Substitutions in a nanobody against a Methylococcaceae STAS domain-containing protein

The target is a STAS domain-containing protein from Methylococcaceae: MTTNVQCNEGICLLKLGNELTIYNVAEYKQQLETGWQQNQELHLDLSDVLEIDSAGVQLLLWLKKTAGSLKLVHHSKAVIEVFELLNLTAHFGDPIILTQ

The starting nanobody, numbered sequentially rather than by an antibody scheme: QVQLQESGGGLVQPGGSLRLSCAASGFTFNNYVMYWVRQAPEKGLEWVSTISAGDGDTYYKDSVKGRFTVSRDNAKNTLYLQMNSLKPEDAAQYYCATLRQGGPPEVYRGQGTQVTVSS

Computed backbone of the complex, before any changes:
């Protein structure tokens, strides 16, 4: 069974697919619990996320609470919209780079 | 039709306590992550707390951690926010909220309840 978490030199990267929703957050949580959890920094690439719901937001909050070091990178438009609706950007502390 | 109705706001002195309630209807409350957000005139909308579905884990903005407690009663479709050791910077209109699931993102919020902290 192949994990999607790729680690190199103390940094682990997971690129999320098109959905971060109630239909698939459990699968991501399992991957993150088995593929990362040690002493490494986690980068979460959000560039392909086309849909995010409150379960997806809950997964991100869970990661922020439990990870030693979490970086959210390449926020998609869908993620930015939800973060603005709930004003979550300051909580996570990652810069959002606007793309045209 | 999603309906969220906040109550329990009021005027308190610094150091005081309030308990907010949010009555929910029109969706399967047990399956939804619920949020408290607040809006003060000069700060805009601000996330305060989240509680996950079911027996849910709780999450807090750093400035309220240890002072506020979010809870839910799934049998009564009700979300709560216990606010202790209130400070002037906590004064705001408080909203309970949730996000649409299984479709385009949409925030559902109630009308809010006002919390005022002053002597």
């Amino acid at each position: 069974m192949t994990t999607n978490v790729q680690c190199n030199e103390g940094i682990c990267l997971l690129k999320l697919g098109n959905e971060l929703t109630i239909y698939n957050v459990a699968e991501y949580k399992q991957q993150l619990e088995t593929g990362w959890q040690q002493n490494q920094e986690l980068h979460l690439d959000l560039s392909d996320v086309l849909e995010i719901d409150s379960a997806g937001v809950q997964l991100l909050l869970w990661l922020k609470k439990t990870a030693g070091s979490l970086k959210l990178v390449h926020h998609s438009k869908a993620v930015i919209e939800v973060f603005e609706l709930l004003n979550l950007t300051a909580h996570f502390g990652d810069p959002i780079i606007l793309t045209q | 039709q999603v309906q969220l109705q906040e109550s329990g706001g009021g005027l308190v002195q610094p150091g005081g306590s309030l308990r907010l309630s949010c009555a929910a209807s029109g969706f399967t409350f047990n399956n939804y992550v619920m949020y408290w957000v607040r809006q003060a005139p000069e700060k805009g909308l601000e996330w305060v707390s989240t509680i996950s579905a079911g027996d849910g884990d709780t999450y807090y903005k750093d400035s309220v951690k240890g002072r506020f407690t979010v809870s839910r009663d799934n049998a009564k479709n009700t979300l709560y926010l216990q606010m202790n050791s209130l400070k002037p910077e906590d004064a705001a209109q408080y909203y309970c909220a949730t996000l649409r699931q299984g479709g385009p993102p949409e925030v559902y919020r109630g009308q809010g309840t006002q919390v005022t902290v002053s002597s």

All structures and effects on binding here are computed, not measured, and the predictions may be mistaken.

Trial 1 makes Y59F in the binder's CDR2, and the variant is predicted to bind better. The starting design has no reliable placement on the target, whereas F59 settles against target L61, K65 and H91. Removing the hydroxyl while keeping the ring plausibly suits a patch formed partly by a leucine and the hydrocarbon stem of a lysine. This variant becomes the incumbent, the best design so far and the basis for further substitutions.

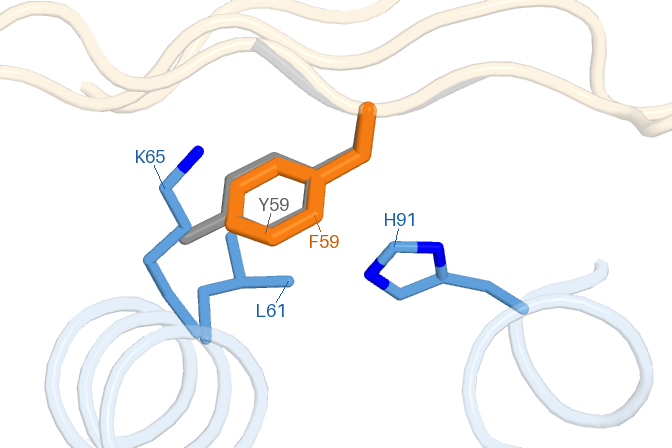
Y59F beside target L61, K65 and H91, with the old binder laid onto the new pose, the old side chain gray, the new one orange and target residues blue. Each close-up shows one of several predicted models, with close polar atoms joined by dashes; a bond that most other predictions lack is treated as absent in the text.

Trial 2, D57K in CDR2, is predicted to bind far worse than the incumbent. Binder D57 lies against target K65, and with lysine in its place the complex can no longer be modelled with confidence. Repulsion between two positive charges is the likely cause. D57 stays.

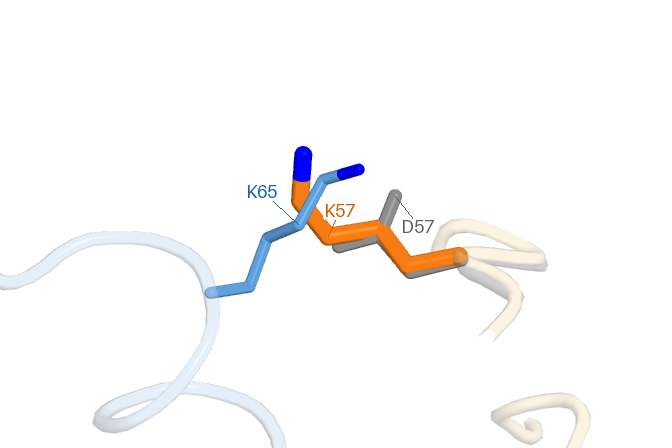
D57K near target K65, with the variant laid onto the earlier design's pose.

Trial 3 puts G102Y into CDR3, and predicted binding is worse. The glycine backbone forms a hydrogen bond to target D53, while the tyrosine variant has no dependable pose. A bulky ring may crowd this part of the loop or disfavor a bend that glycine allows, and the substitution is dropped.

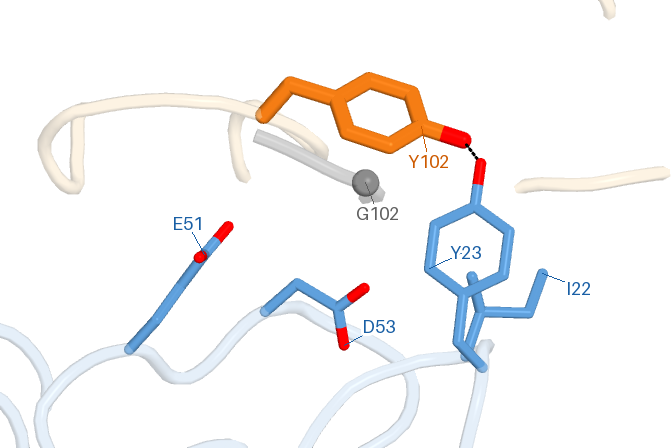
G102Y with target I22, Y23, E51 and D53.

In trial 4, F59N in CDR2 is predicted to bind far worse. The ring that rests on target L61, K65 and H91 gives way to a short polar amide, and the binder's placement becomes uncertain. Together with trial 1, this suggests that the site prefers a large nonpolar surface. F59 is retained.

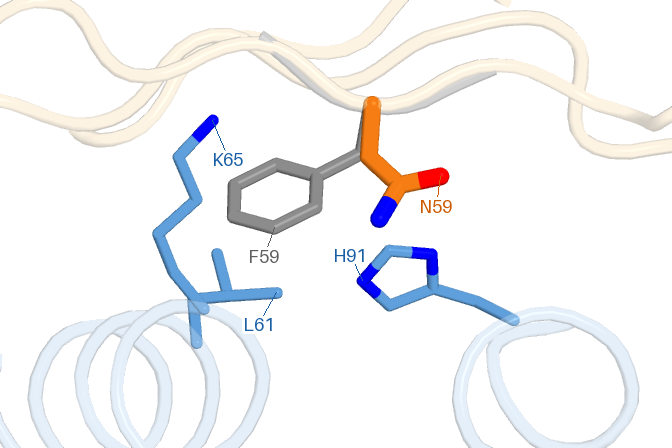
F59N laid onto the earlier design's pose, beside target L61, K65 and H91.

Trial 5 tests A97V at the base of CDR3, which is predicted to bind worse. Alanine only grazes target L86, and the valine variant finds no convincing fit. The branched side chain might disturb the base of the loop, though so faint a contact cannot establish that. The incumbent stands.

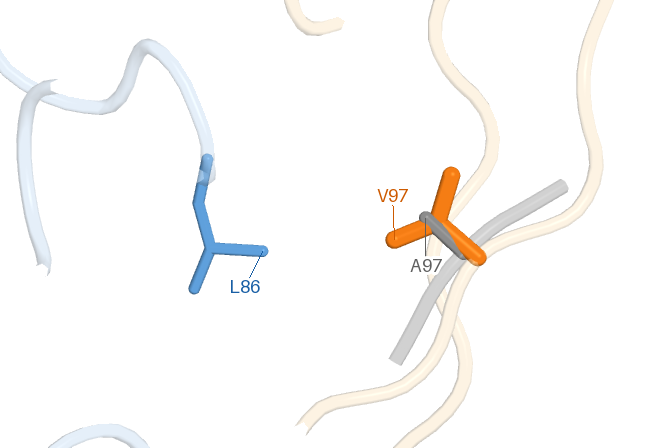
A97V next to target L86.

With V33P in CDR1, trial 6 is predicted to bind better. Both side chains lie against target Q58, so the contact changes are elsewhere. Binder Y35 gains a hydrogen bond to target S54, framework W47 meets target L61, and the backbone of binder T58 bonds to target K65, while binder V107 leaves target L86. Proline restricts the backbone and may hold CDR1 in a shape that seats the whole binding face better. P33 is carried forward.

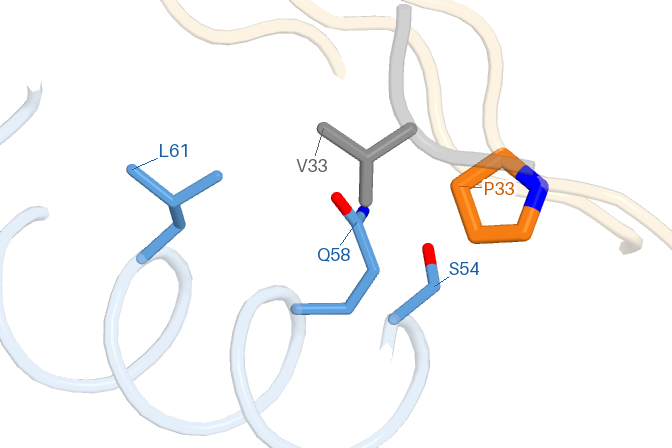
V33P among target S54, Q58 and L61.

Trial 7 combines F29L in CDR1 with Q101N in CDR3, and the pair is predicted to bind far worse. Binder F29 has no persistent contact with the target, while Q101 rests on target S54. The variant cannot be placed reliably, and this trial alone cannot divide the blame. Neither substitution is kept.

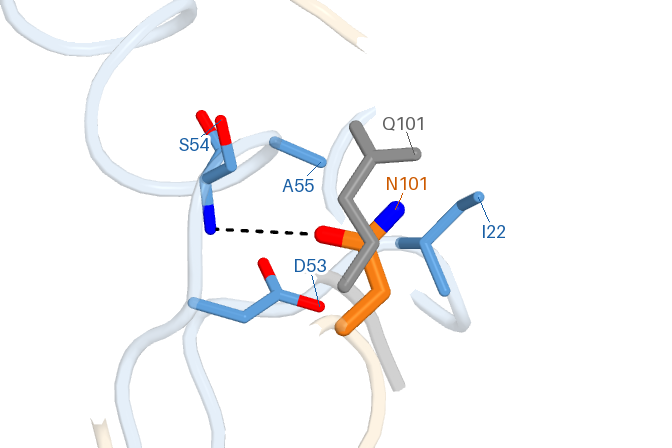
The Q101N substitution with target I22, D53, S54 and A55.

Trial 8 pairs L99V with Q101N, and predicted binding is again far worse. In the incumbent, both CDR3 side chains press against target S54. Shortening them together leaves no trustworthy pose, perhaps because the loop loses too much support in one place. The pair is discarded.

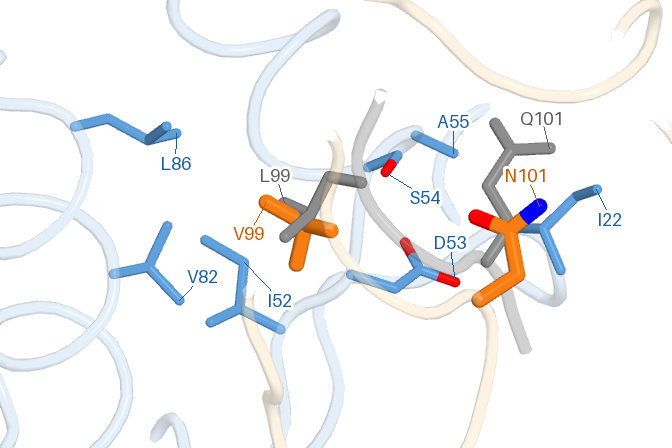
L99V and Q101N with target I22, I52, D53, S54, A55, V82 and L86.

In trial 9, F29V with Q101N is predicted to bind far worse. As in trial 7, a CDR1 residue with no lasting target contact changes along with a CDR3 residue that touches target S54, and the binding geometry becomes unclear. The separate effects remain unresolved, and the incumbent is unchanged.

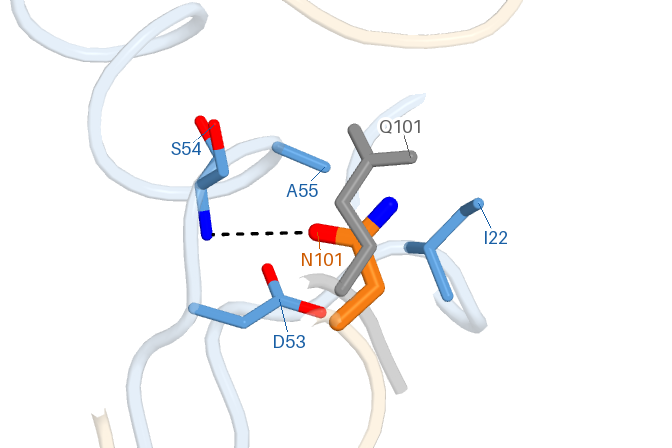
Q101N beside target I22, D53, S54 and A55.

Trial 10 takes L99V alone, which is predicted to bind worse. Valine keeps leucine's contact with target S54 and also touches target L86, so the list of partners does not explain the decline. The smaller side chain may fill the space less snugly. L99 stays.

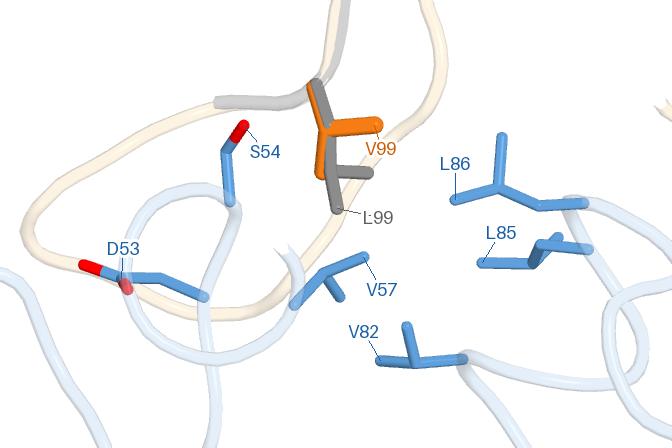
L99V with target D53, S54, V57, V82, L85 and L86.

Trial 11 isolates Q101N, and it too is predicted to bind worse. The shorter amide lies on target D53 instead of S54. Binder P33 picks up target S54 and binder Y35 picks up target V57, evidently without making up the difference, so Q101 remains. The loss is smaller than in trials 7 to 9, which suggests that the accompanying substitutions added to the damage there.

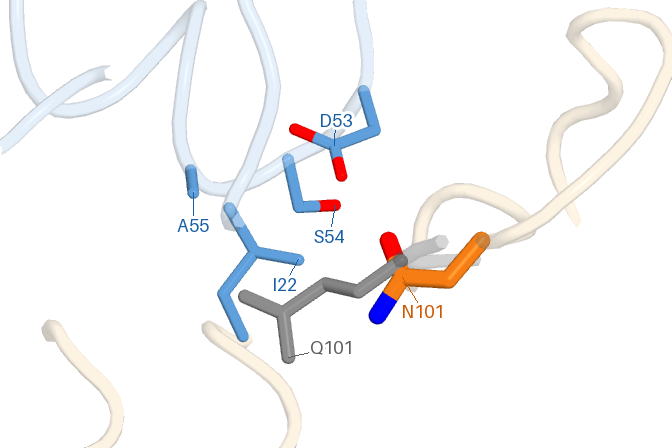
Q101N near target I22, D53, S54 and A55.

Trial 12, Y35F in CDR1, leaves predicted binding about the same. Tyrosine forms hydrogen bonds to target S54 and Q58 and touches L86, whereas phenylalanine gives up those bonds and sits against target V57 and L86. Elsewhere, the backbones of binder A53 and L99 gain bonds to target Q58 and S54, respectively, and binder P33 meets S54 as Q101 leaves it. These adjustments may offset the missing hydroxyl. The incumbent keeps Y35.

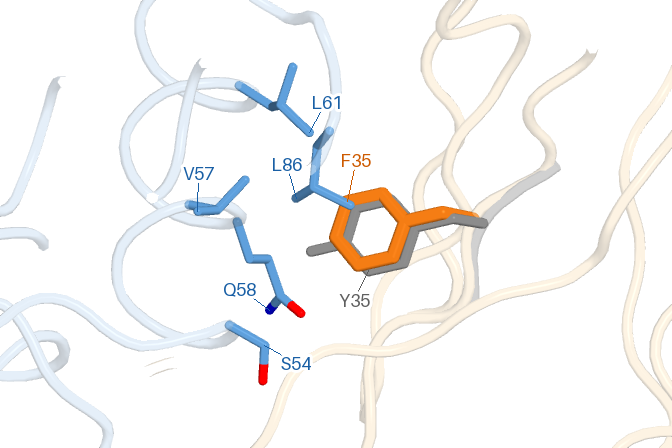
Y35F with target S54, V57, Q58, L61 and L86.

Trial 13 introduces G103R in CDR3 and is predicted to bind better. Glycine hardly reaches target E51 and D53, but arginine lies along target L50 and E51 and forms a salt bridge with E51. A long, positive side chain appears well matched to this acidic loop. Binder Y32 also gains contact with target I22, and P33 with target S54 and A55. In exchange, binder Y35 loses its bond to target S54 and its contact with L86, and the backbone of binder L45 loses a bond to target N87. The R103 variant is the new incumbent.

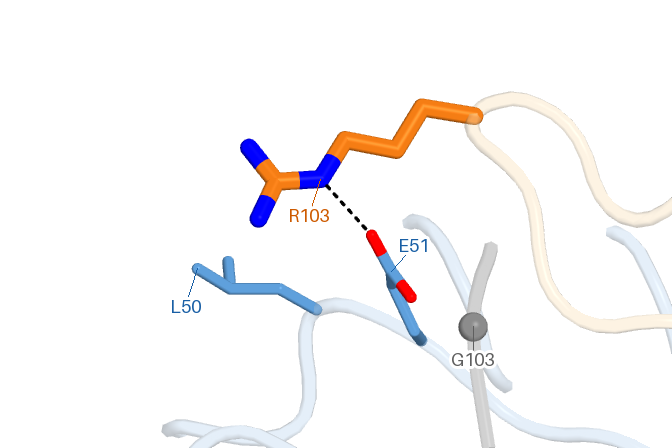
G103R beside target L50 and E51, with the old binder laid onto the new pose.

In trial 14, D57Y in CDR2 is predicted to bind worse. Binder D57 now forms a salt bridge with target K65, and tyrosine trades it for a glancing contact with target W62. Since a neutral residue loses ground here and a positive one lost more in trial 2, the negative charge probably matters. D57 is kept.

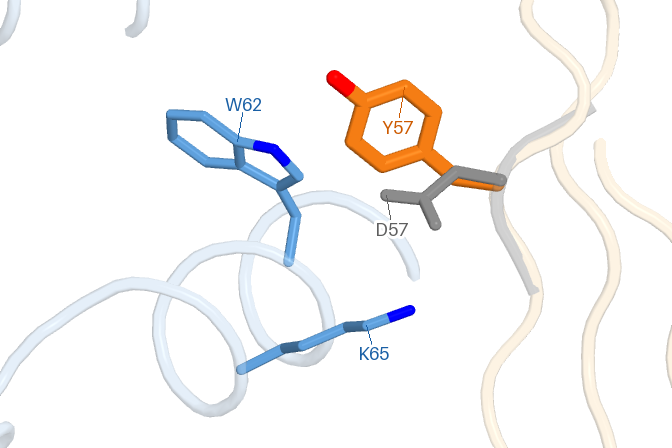
D57Y with target W62 and K65.

Trial 15 makes L99I and Q101N together in CDR3, and the result is predicted to bind better. Isoleucine preserves leucine's contacts with target D53, S54 and V82, along with the backbone hydrogen bonds to S54, and adds target V57 and L86. N101 keeps the hydrogen bond that Q101 now makes to target E51, but no longer lies against T21 and E51. Binder Y32 gains contact with target S54, the P33 backbone bonds to that serine, and binder P105 meets target I52.

A closer fit of isoleucine to the nonpolar helical surface is a reasonable explanation, but L99I is not tested alone and cannot take sole credit. Q101N was unfavorable before R103 arrived, and here it may be helpful or merely tolerated. Both substitutions enter the incumbent.

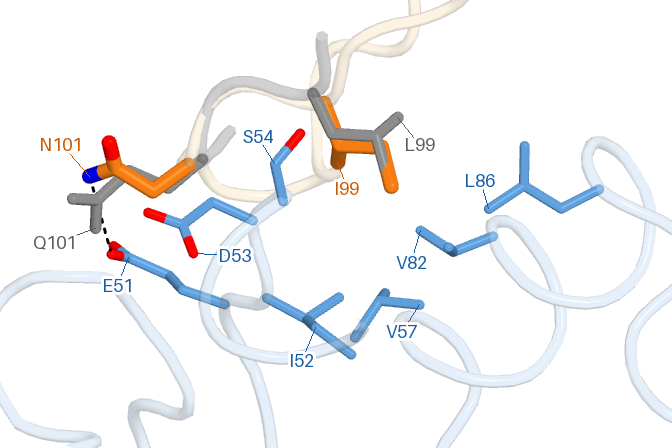
L99I and Q101N with target E51, I52, D53, S54, V57, V82 and L86.

Trial 16 makes S52A in CDR2, with essentially no change in predicted binding. Serine brushes target Q58, and alanine rests on it more fully. Neither the hydroxyl nor the added contact seems decisive, and the incumbent retains S52.

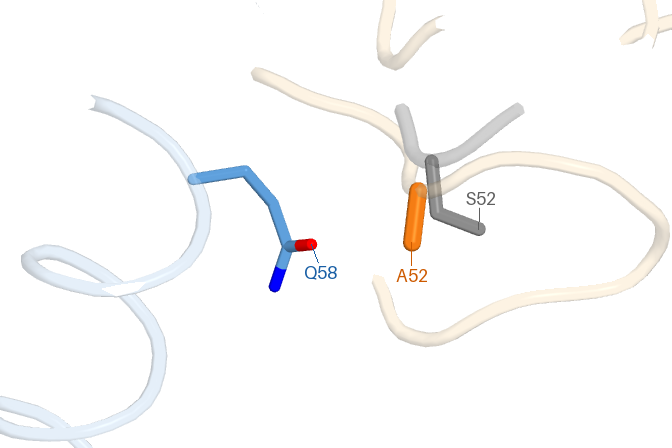
S52A next to target Q58.

Y35I in CDR1, trial 17, is predicted to bind worse. In the incumbent, Y35 forms hydrogen bonds to the target backbone at S54 and Q58 and lies against S54 and V57. Isoleucine only skims target S54 and L86. Binder Y32 also loses target S54 and I99 loses target V57, although binder S52 gains target Q58. Because phenylalanine was tolerated earlier, the aromatic ring may matter more than its hydroxyl. Y35 stays.

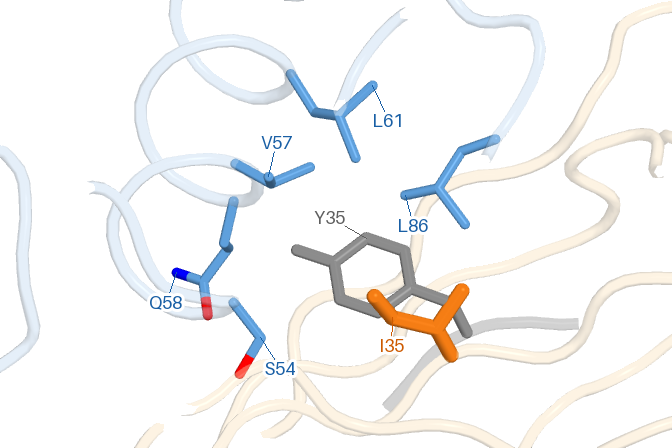
Y35I with target S54, V57, Q58, L61 and L86.

Trial 18 applies F29L alone in CDR1, and the variant is predicted to bind better. Neither residue touches the target consistently, so the effect is presumably indirect, perhaps through packing beneath the loop. Binder S52, P105 and V107 gain contacts with target Q58, E81 and L86, respectively. Target S54 meanwhile loses its contact with binder Y32 and its hydrogen bonds with T98 and the P33 backbone. F29L is carried forward. It now sits alongside N101, the pairing that fared so poorly in trial 7, which suggests that its value depends on the intervening CDR3 changes.

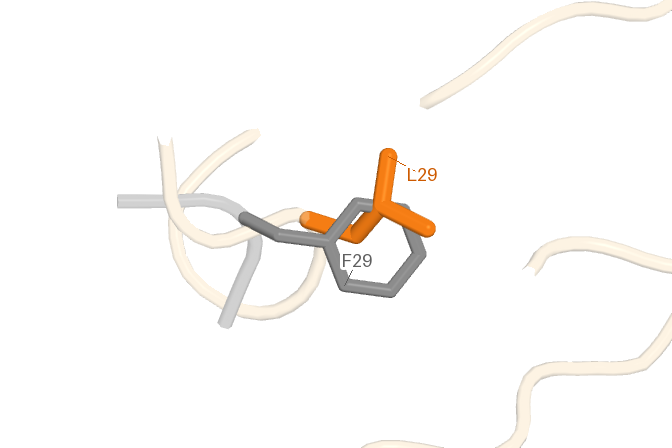
F29L with the old binder laid onto the new pose and no target residue near enough to draw.

In trial 19, I99V in CDR3 is predicted to bind far worse. Valine keeps the contacts with target D53 and S54 and the backbone hydrogen bonds to S54, but loses target V57, V82 and L86. Being one carbon smaller apparently leaves it short of this hydrophobic patch. Valine also fell behind leucine in trial 10, consistent with a need for bulk here. I99 is retained.

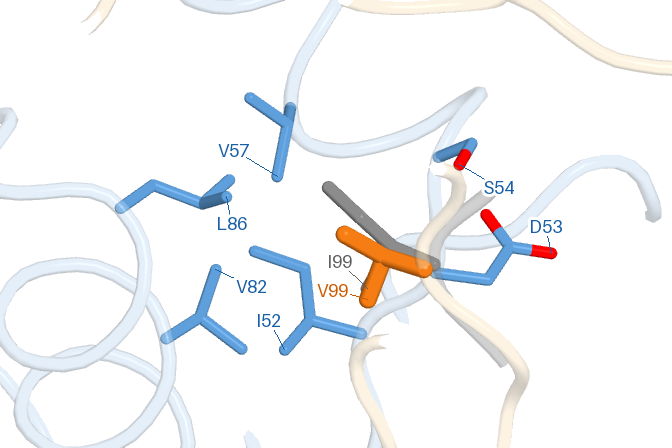
I99V with target I52, D53, S54, V57, V82 and L86.

The best design overall is the incumbent from trial 18, carrying F29L, V33P, Y59F, L99I, Q101N and G103R. It is predicted to bind far better than the starting nanobody, and its interface is modelled with confidence.

Final sequence: QVQLQESGGGLVQPGGSLRLSCAASGFTLNNYPMYWVRQAPEKGLEWVSTISAGDGDTFYKDSVKGRFTVSRDNAKNTLYLQMNSLKPEDAAQYYCATIRNGRPPEVYRGQGTQVTVSS

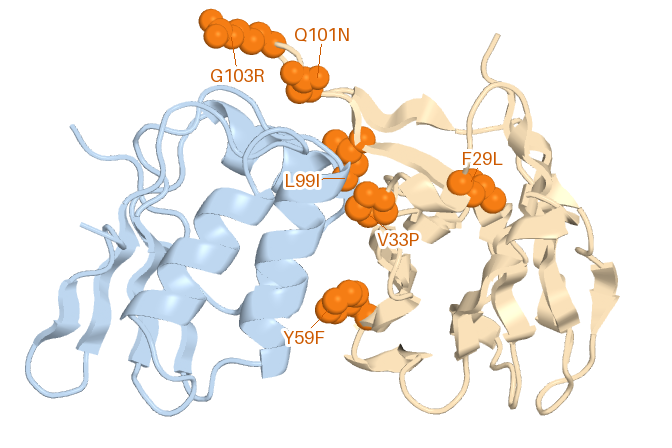
The whole final complex, with the target pale blue, the binder pale orange and the side chains that differ from the start as orange spheres.

Against this target, the predictions favor a binder that covers a nonpolar helical surface, forms hydrogen bonds around target S54 and complements the charges of target E51 and K65. Binder position 99 is central, with its backbone bonded to target S54 and a hydrophobic side chain, isoleucine in the best design, reaching target V57, V82 and L86. Position 35 favors an aromatic ring near target V57, and position 59 favors phenylalanine, which ends up against target Q58, L61, W62 and K65. For charge pairing, the predictions favor aspartate at binder 57 opposite target K65 and arginine at binder 103 opposite target E51, to which N101 also bonds.

Proline at binder 33 and, with the final CDR3, leucine at 29 appear to help by shaping CDR1. Binder W47 on target L61, L88 and H91, P105 on target I52, E81 and V82, and V107 on target L85 and L86 extend the modelled interface, though none is varied. The predictions argue against lysine or tyrosine at binder 57, a small polar residue at 59, valine at 99, isoleucine in place of the ring at 35, and added bulk at 97 or 102. They support asparagine at 101 only in company with I99 and R103, so a substitution that loses in one setting can be worth revisiting once its neighbors change.